Engineer: The target is an SCP2 domain-containing protein from Thermotogota: MTAEKIARIIKEHFDEISVGDFSGTFQIIVHGETSEAFSFIFSEGKMEFAKGKIDNPDCTIETDEATFQALLEGTKRPMAAFMTGKLKVTGNLDLALKFGQMLG

The starting antibody Fv, with heavy (HC) and light (LC) chains each numbered sequentially, is: VH: QVQLVQSGAEVKKPGSSVKVSCKASGGKFSLYRISWVRQAPGQGLEWMGGIGLLFDTTNYAQKFQGRVTITADESTSTAYMELSSLRSEDTAVYYCARKGLLRRFFEFWGQGTLVTVSS VL: DIVMTQSPDSLAVSLGERATINCKSSQSINADFFGIIRLAWYQQKPGQPPKLLIYWAEKKESGVPDRFSGSGSGTDFTLTISSLQAEDVAVYYCQQSDGGPWTFGQGTKVEIK

Folding the sequences together gives this model.
Amino acid sequence: MTAEKIARIIKEHFDEISVGDFSGTFQIIVHGETSEAFSFIFSEGKMEFAKGKIDNPDCTIETDEATFQALLEGTKRPMAAFMTGKLKVTGNLDLALKFGQMLG
Amino acid sequence: QVQLVQSGAEVKKPGSSVKVSCKASGGKFSLYRISWVRQAPGQGLEWMGGIGLLFDTTNYAQKFQGRVTITADESTSTAYMELSSLRSEDTAVYYCARKGLLRRFFEFWGQGTLVTVSS
Amino acid sequence: DIVMTQSPDSLAVSLGERATINCKSSQSINADFFGIIRLAWYQQKPGQPPKLLIYWAEKKESGVPDRFSGSGSGTDFTLTISSLQAEDVAVYYCQQSDGGPWTFGQGTKVEIK
């Protein structure tokens, strides 16, 4: 399932990098045949990952499966996704910027 | 630690094909995309295409579309690049390279495979 | 395709002096919502594969000496070696990965004067 593959590669990425003292709660929503939600919780140099929604996330990142896959594979221009509304980011924008920079 | 080991140098005649292998170790092969980049003598780097098993996707630079085939074998953690209808201009060192999981730059490179096309 | 053009093609610099390499793209390499510019620099020494030096236009890869720095935005990017060392003799390549296909500059050869 594409949504679970997307979540897995993001999780593995964060397992490989150092997140320093970064803290925040992030909801990722992937729209396909059904909408799937994944949570990423950062505290004390650790990242916790779970399937499902979290209450009051600091940031939510939301897009469809095809767009997310293309961004992760490096075939879609990231600015095109933002300008066309295919990728939505809501909540604490400063934390979203830091989270996005860790994603790359 | 990640290591990419390529097959040895080859000498080919014009019109033939070459298939170069790239065996990956360290890390989870099925999660990463492997790209192929070539370098003609005295010239720069040229991206040819790439493959990723996670989403079962392969993409090619337009210049090579129709002549290049990129495949992978998860059971041996090996990617392959086959270039057909070889010409002398295809004489180059062929590199495999791996981007980061989410980042768009090549962190790890194979040692390179010299392919010489001569009549 | 986004064409990457480097200048100069070769550069001779005395030890300890500054070397500056320019890279120009045929289309703007725009920062995304997160401020990330997908422009990288690689160093390639003779007989070796390329090695990543700089990513996101200005971030140094782990282990890269402080004398290396990247800058730029839009269509104009620069790699600077503030005090050239003997081990810096190499060819340097810029690369965009904002739009596919990903493309490299033609390279700049740096030599000791």

Analyst: All structures and effects on binding described here come from computation rather than experiment.

Engineer: What does HC L101I do in CDR-H3?

Analyst: It underperforms the starting design, our reference, in silico. Isoleucine touches the same target residues as leucine, I9, E12, H13 and E16, but hydrogen bonds vanish from HC R104 to target G74 and from LC F34 to target Q101. Branching nearer the backbone may shift the fit.

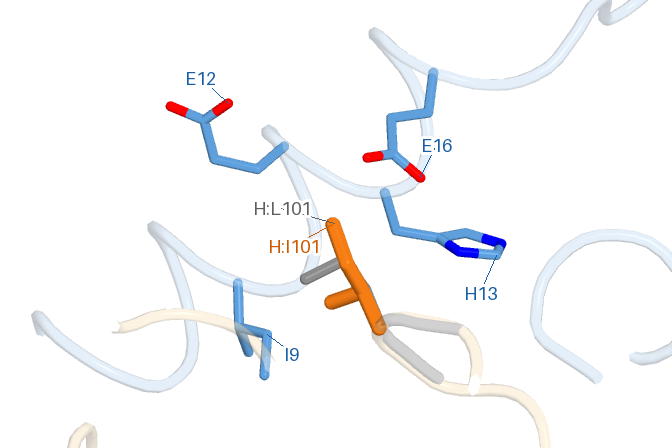
HC L101I beside target I9, E12, H13 and E16, with the old side chain gray, the new one orange and the target's residues blue. Each close-up shows one of several predicted models, with close polar atoms joined by dashes; the text goes by what most predictions agree on, which may be fewer bonds.

Engineer: And HC T57D, in CDR-H2?

Analyst: The modelled interface deteriorates sharply, with no reliable binding position predicted. Threonine rests against target E73 and hydrogen bonds to it. Aspartate would face that glutamate with another negative charge, so repulsion is a likely cause.

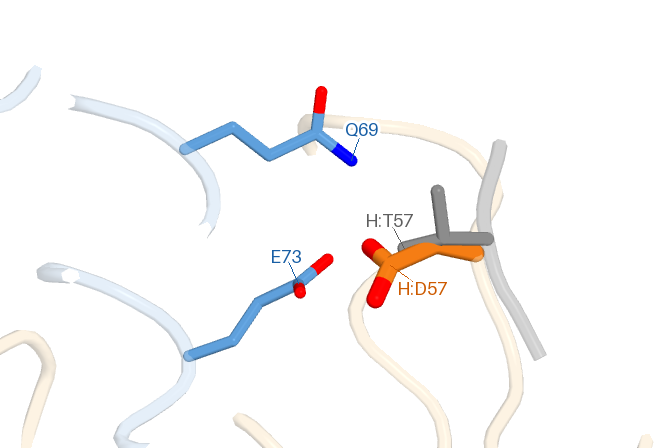
HC T57D with target Q69 and E73.

Engineer: How does HC L102M fare in CDR-H3?

Analyst: It underperforms badly in silico, and the antibody's placement becomes uncertain. Leucine nestles among target I9, I10, H13, L72 and L103. Methionine is also hydrophobic, but its longer chain may not fit there.

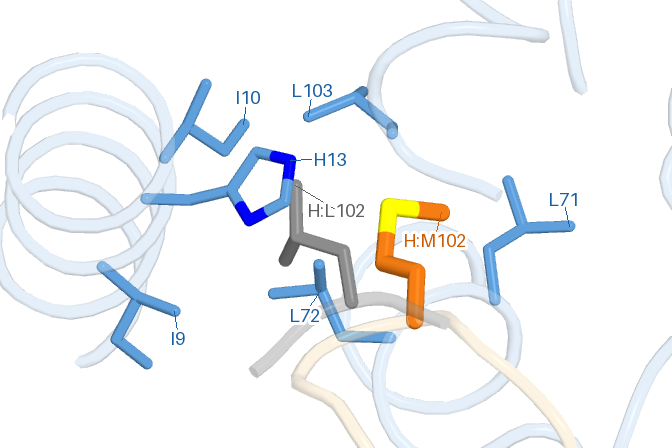
HC L102M among target I9, I10, H13, L71, L72 and L103.

Engineer: What about LC W56S, in CDR-L2?

Analyst: This candidate falls far below the reference in silico and yields no trustworthy complex. Tryptophan covers target Q101 and G104 at the C-terminus, a surface that serine is probably too small to reach.

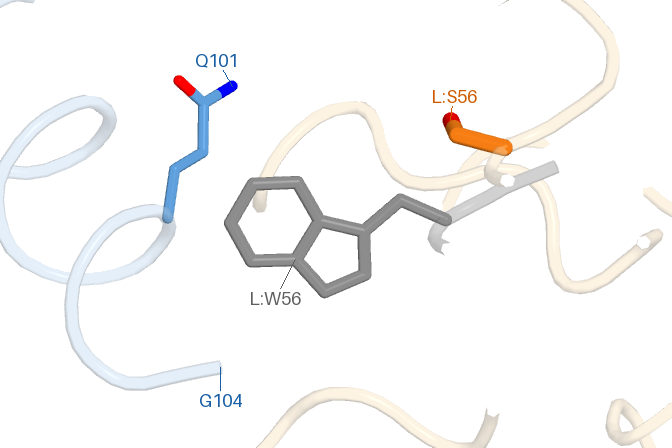
LC W56S with target Q101 and G104.

Engineer: What happens with HC F55H, in CDR-H2?

Analyst: The modelled interface deteriorates severely, leaving the binding arrangement unresolved. Phenylalanine lies against target K5, I6, Q69 and E73, bridging helices. Histidine keeps a ring, but a smaller, more polar one, presumably less suited to lying against isoleucine and the carbon stems of those polar residues.

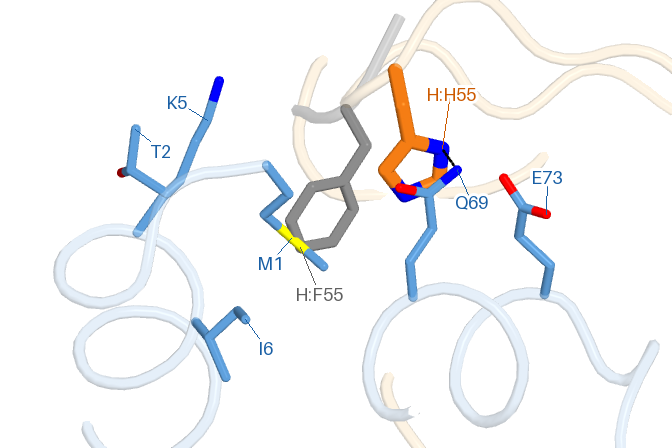
HC F55H with target M1, T2, K5, I6, Q69 and E73.

Engineer: And LC W102F, in CDR-L3?

Analyst: It underperforms by a wide margin in silico. Tryptophan touches target G74 and hydrogen bonds to its backbone. Phenylalanine lacks the ring NH and makes no lasting contact, while HC R104 also loses its bond to G74. That suggests this target loop needs a donor as well as a ring.

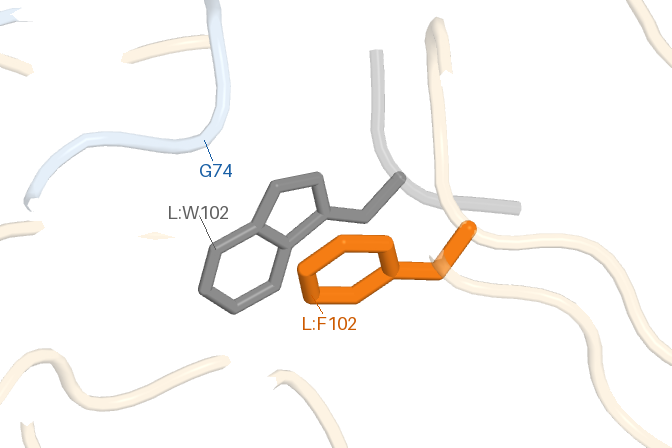
LC W102F beside target G74.

Engineer: What does LC S28P do in CDR-L1?

Analyst: The modelled interface holds about level, and the reference stays. The hydrogen bond to target R77 comes from this residue's backbone, and proline preserves it, so the serine hydroxyl seems dispensable.

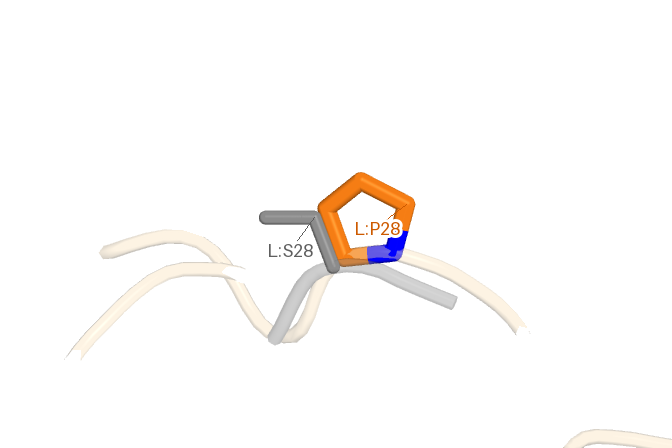
LC S28P, with no target residue close enough to draw.

Engineer: How about LC F34M, in the same loop?

Analyst: The modelled interface deteriorates markedly. Phenylalanine lies along a target helix at A96, L97 and G100, with a backbone hydrogen bond to Q101. Methionine keeps only A96 and L97, and the salt bridge from HC R33 to target E73 also goes. A flexible chain seems a poor substitute for a flat ring here.

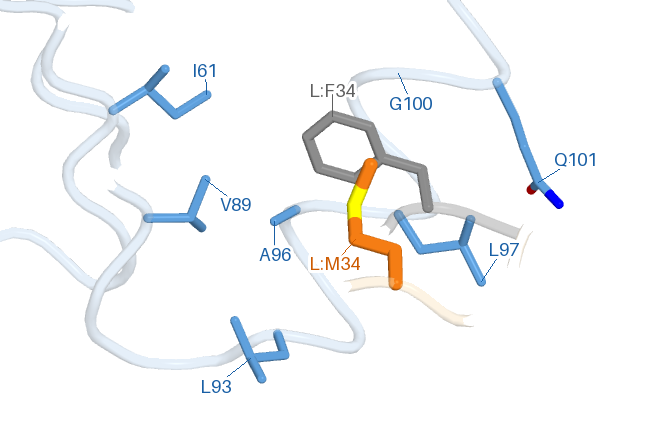
LC F34M with target I61, V89, L93, A96, L97, G100 and Q101.

Engineer: What comes of HC T57S?

Analyst: It outperforms the reference in silico and takes its place. Serine keeps the hydrogen bond to target E73 without threonine's close packing against it. Nearby, HC F55 trades target I6 for T2 and F68, while HC Y32 loses its bond to target E16 and HC R33 its salt bridge to E73. The contacts are mixed, but a small neutral donor plausibly suits E73, which would also account for aspartate's result.

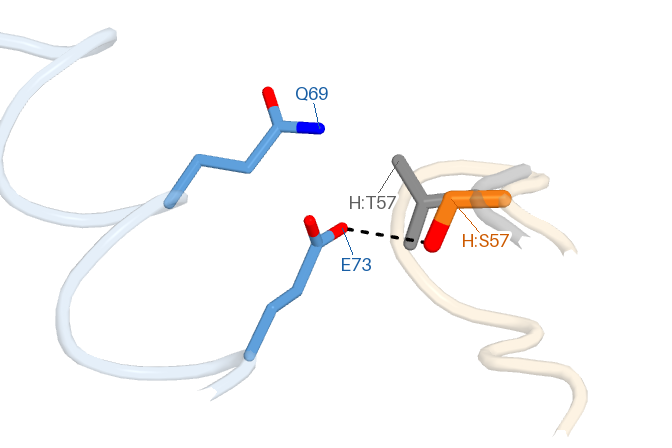
HC T57S with target Q69 and E73.

Engineer: With HC S57 carried forward, what does LC S28D do?

Analyst: It underperforms heavily in silico. Serine only grazes target R77 in this reference, whereas aspartate makes a backbone hydrogen bond to it but no salt bridge. Farther away, HC R98 loses a salt bridge to target E16. The local contacts don't explain the drop, though proline's tolerance suggests the added charge may be responsible.

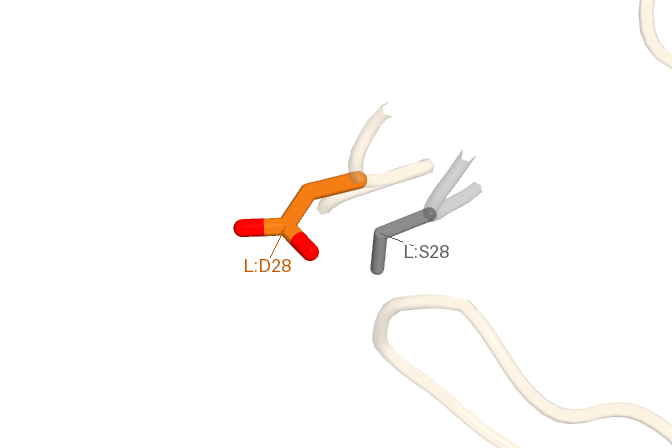
LC S28D, with no target residue near enough to show.

Engineer: And LC F34L?

Analyst: The modelled interface deteriorates greatly. Leucine keeps target L97 and G100 but gives up phenylalanine's contacts with V89 and A96 and its backbone bond to Q101. Together with methionine, this suggests that hydrophobicity alone is insufficient and the ring's breadth matters.

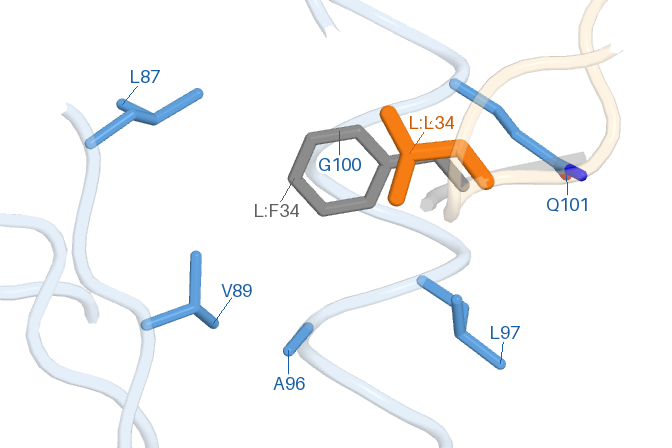
LC F34L with target L87, V89, A96, L97, G100 and Q101.

Engineer: How does HC L102T compare?

Analyst: The modelled interface improves, making this candidate the reference. Threonine retains contact with target I10, H13 and L103, swaps I9 for L72, and adds hydrogen bonds to H13 and the L103 backbone. The HC Y32 bond to target E16 and the HC R33 salt bridge to target E73 return. The site apparently rewards a short side chain with both a methyl and a hydroxyl, which methionine cannot mimic.

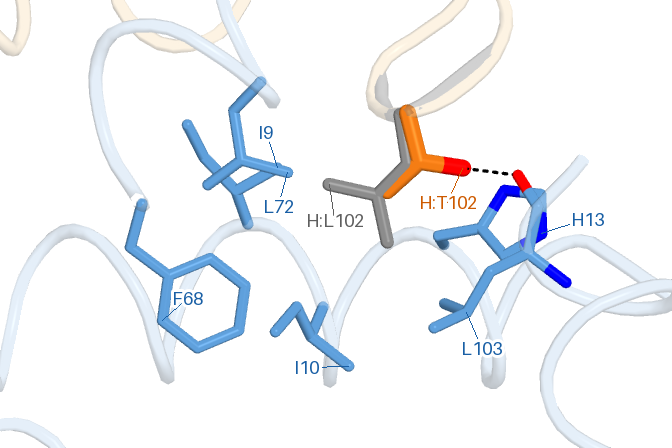
HC L102T among target I9, I10, H13, F68, L72 and L103.

Engineer: Keeping HC T57S+L102T, what about LC A31E in CDR-L1?

Analyst: In silico it underperforms substantially. Alanine just brushes target M79, glutamate finds no steady partner, and HC K28 loses packing against target E12. These changes explain little, although an unpaired charge next to LC D32 could unsettle the loop.

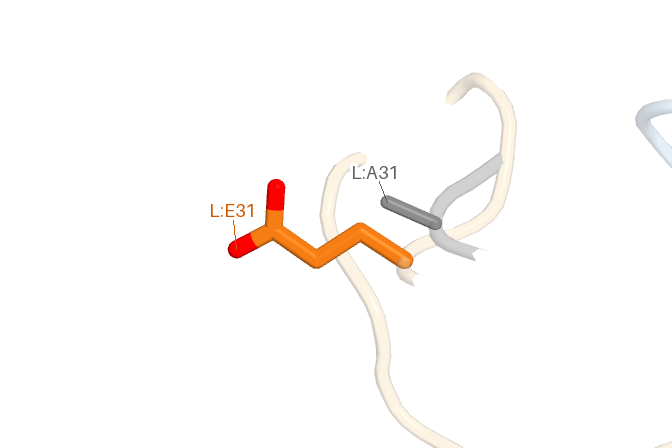
LC A31E, with no target residue within drawing range.

Engineer: And its neighbor, LC D32L?

Analyst: The modelled interface deteriorates steeply. Aspartate only skims target P78 and M79, while leucine settles against M79. However, LC F33 gains target P78 and L87 at the expense of L93, LC R38 leaves P78, and HC R103 loses its bond to the target M102 backbone. Aspartate may help shape the loop that positions the aromatic residues.

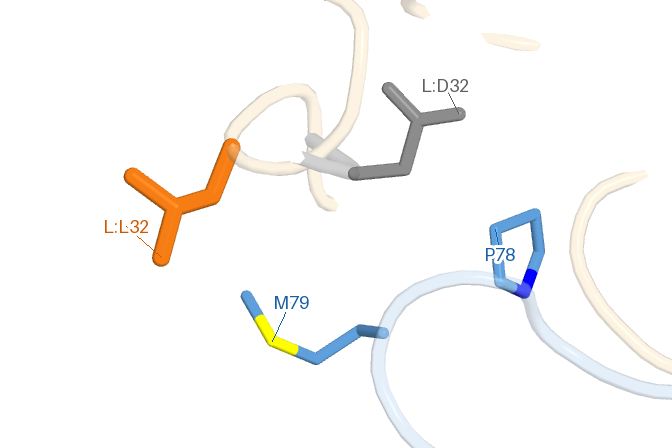
LC D32L with target P78 and M79.

Engineer: What does LC I37T change, also in CDR-L1?

Analyst: It performs on a par with the reference in silico and is not carried forward. Neither isoleucine nor threonine consistently touches the target, which probably explains the tolerance.

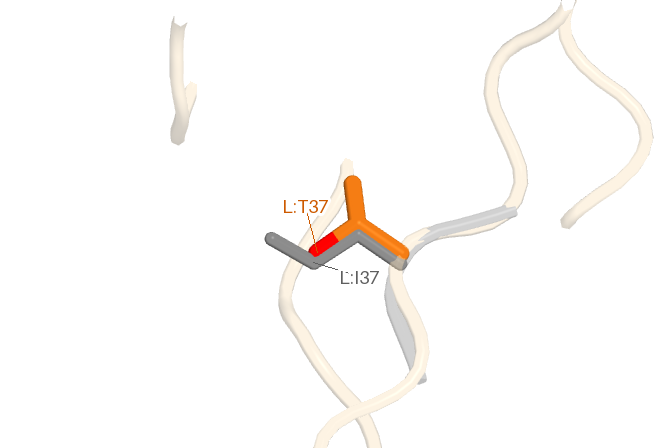
LC I37T, with no target residue close enough to appear.

Engineer: And HC G100T, in CDR-H3?

Analyst: It underperforms drastically in silico, with no dependable docking arrangement. Glycine has no steady target contact, so direct contacts offer no explanation. A branched side chain may crowd the loop or prevent a backbone shape that glycine allows.

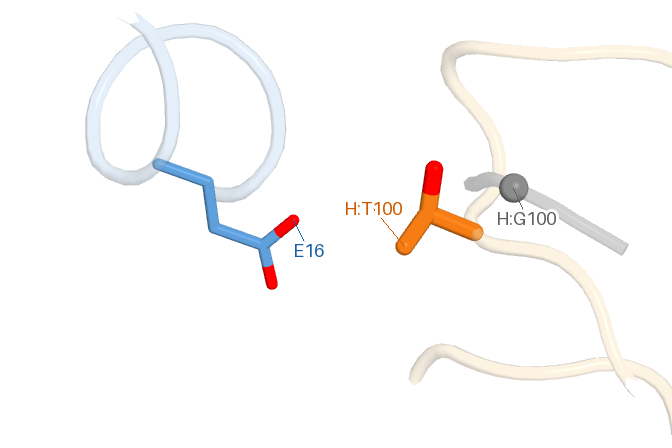
HC G100T laid onto the earlier design's pose, with target E16.

Engineer: Which design comes out best overall?

Analyst: HC T57S+L102T, with LC unchanged. It far outperforms the start in silico, and its interface is confidently predicted. The sequence is: VH: QVQLVQSGAEVKKPGSSVKVSCKASGGKFSLYRISWVRQAPGQGLEWMGGIGLLFDSTNYAQKFQGRVTITADESTSTAYMELSSLRSEDTAVYYCARKGLTRRFFEFWGQGTLVTVSS VL: DIVMTQSPDSLAVSLGERATINCKSSQSINADFFGIIRLAWYQQKPGQPPKLLIYWAEKKESGVPDRFSGSGSGTDFTLTISSLQAEDVAVYYCQQSDGGPWTFGQGTKVEIK

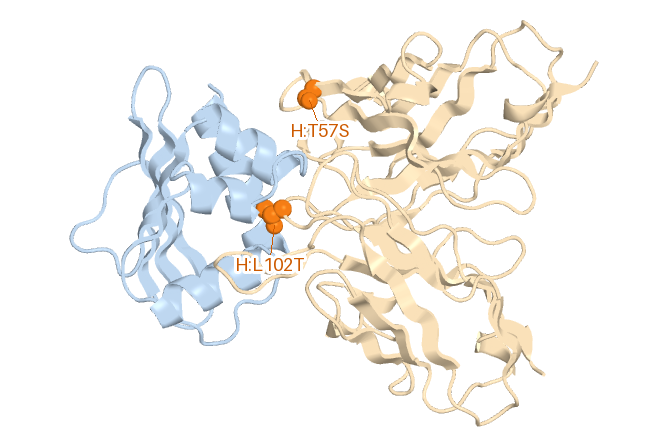
The whole final complex, with the target pale blue, the binder pale orange and the side chains changed by HC T57S+L102T as orange spheres.

Engineer: So what does this target want from a binder?

Analyst: The predictions favor small hydroxyl side chains at two sites: serine at HC 57 for target E73, and threonine at HC 102 for target H13 and the L103 backbone. They favor large aromatics at HC F55 against target K5, I6 and I9, LC F34 along target A96 to G100, LC W56 over the target's C-terminus, and LC W102 as a donor to target G74. Leucine is preferred to isoleucine at HC 101.

The model also pairs HC K28, HC R33 and LC D98 with target E12, E73 and R77 respectively, bonds HC R104 to the target backbone at L71, G74 and K76, and sets LC F33 against target F82, V89 and L93, though no mutation probes those binder positions.

The predictions argue against replacing the tested aromatics with smaller side chains, lengthening HC 102, or adding acids at HC 57, LC 28 or LC 31. They also favor keeping HC G100 and LC D32, which may matter for loop shape despite scarcely touching the target.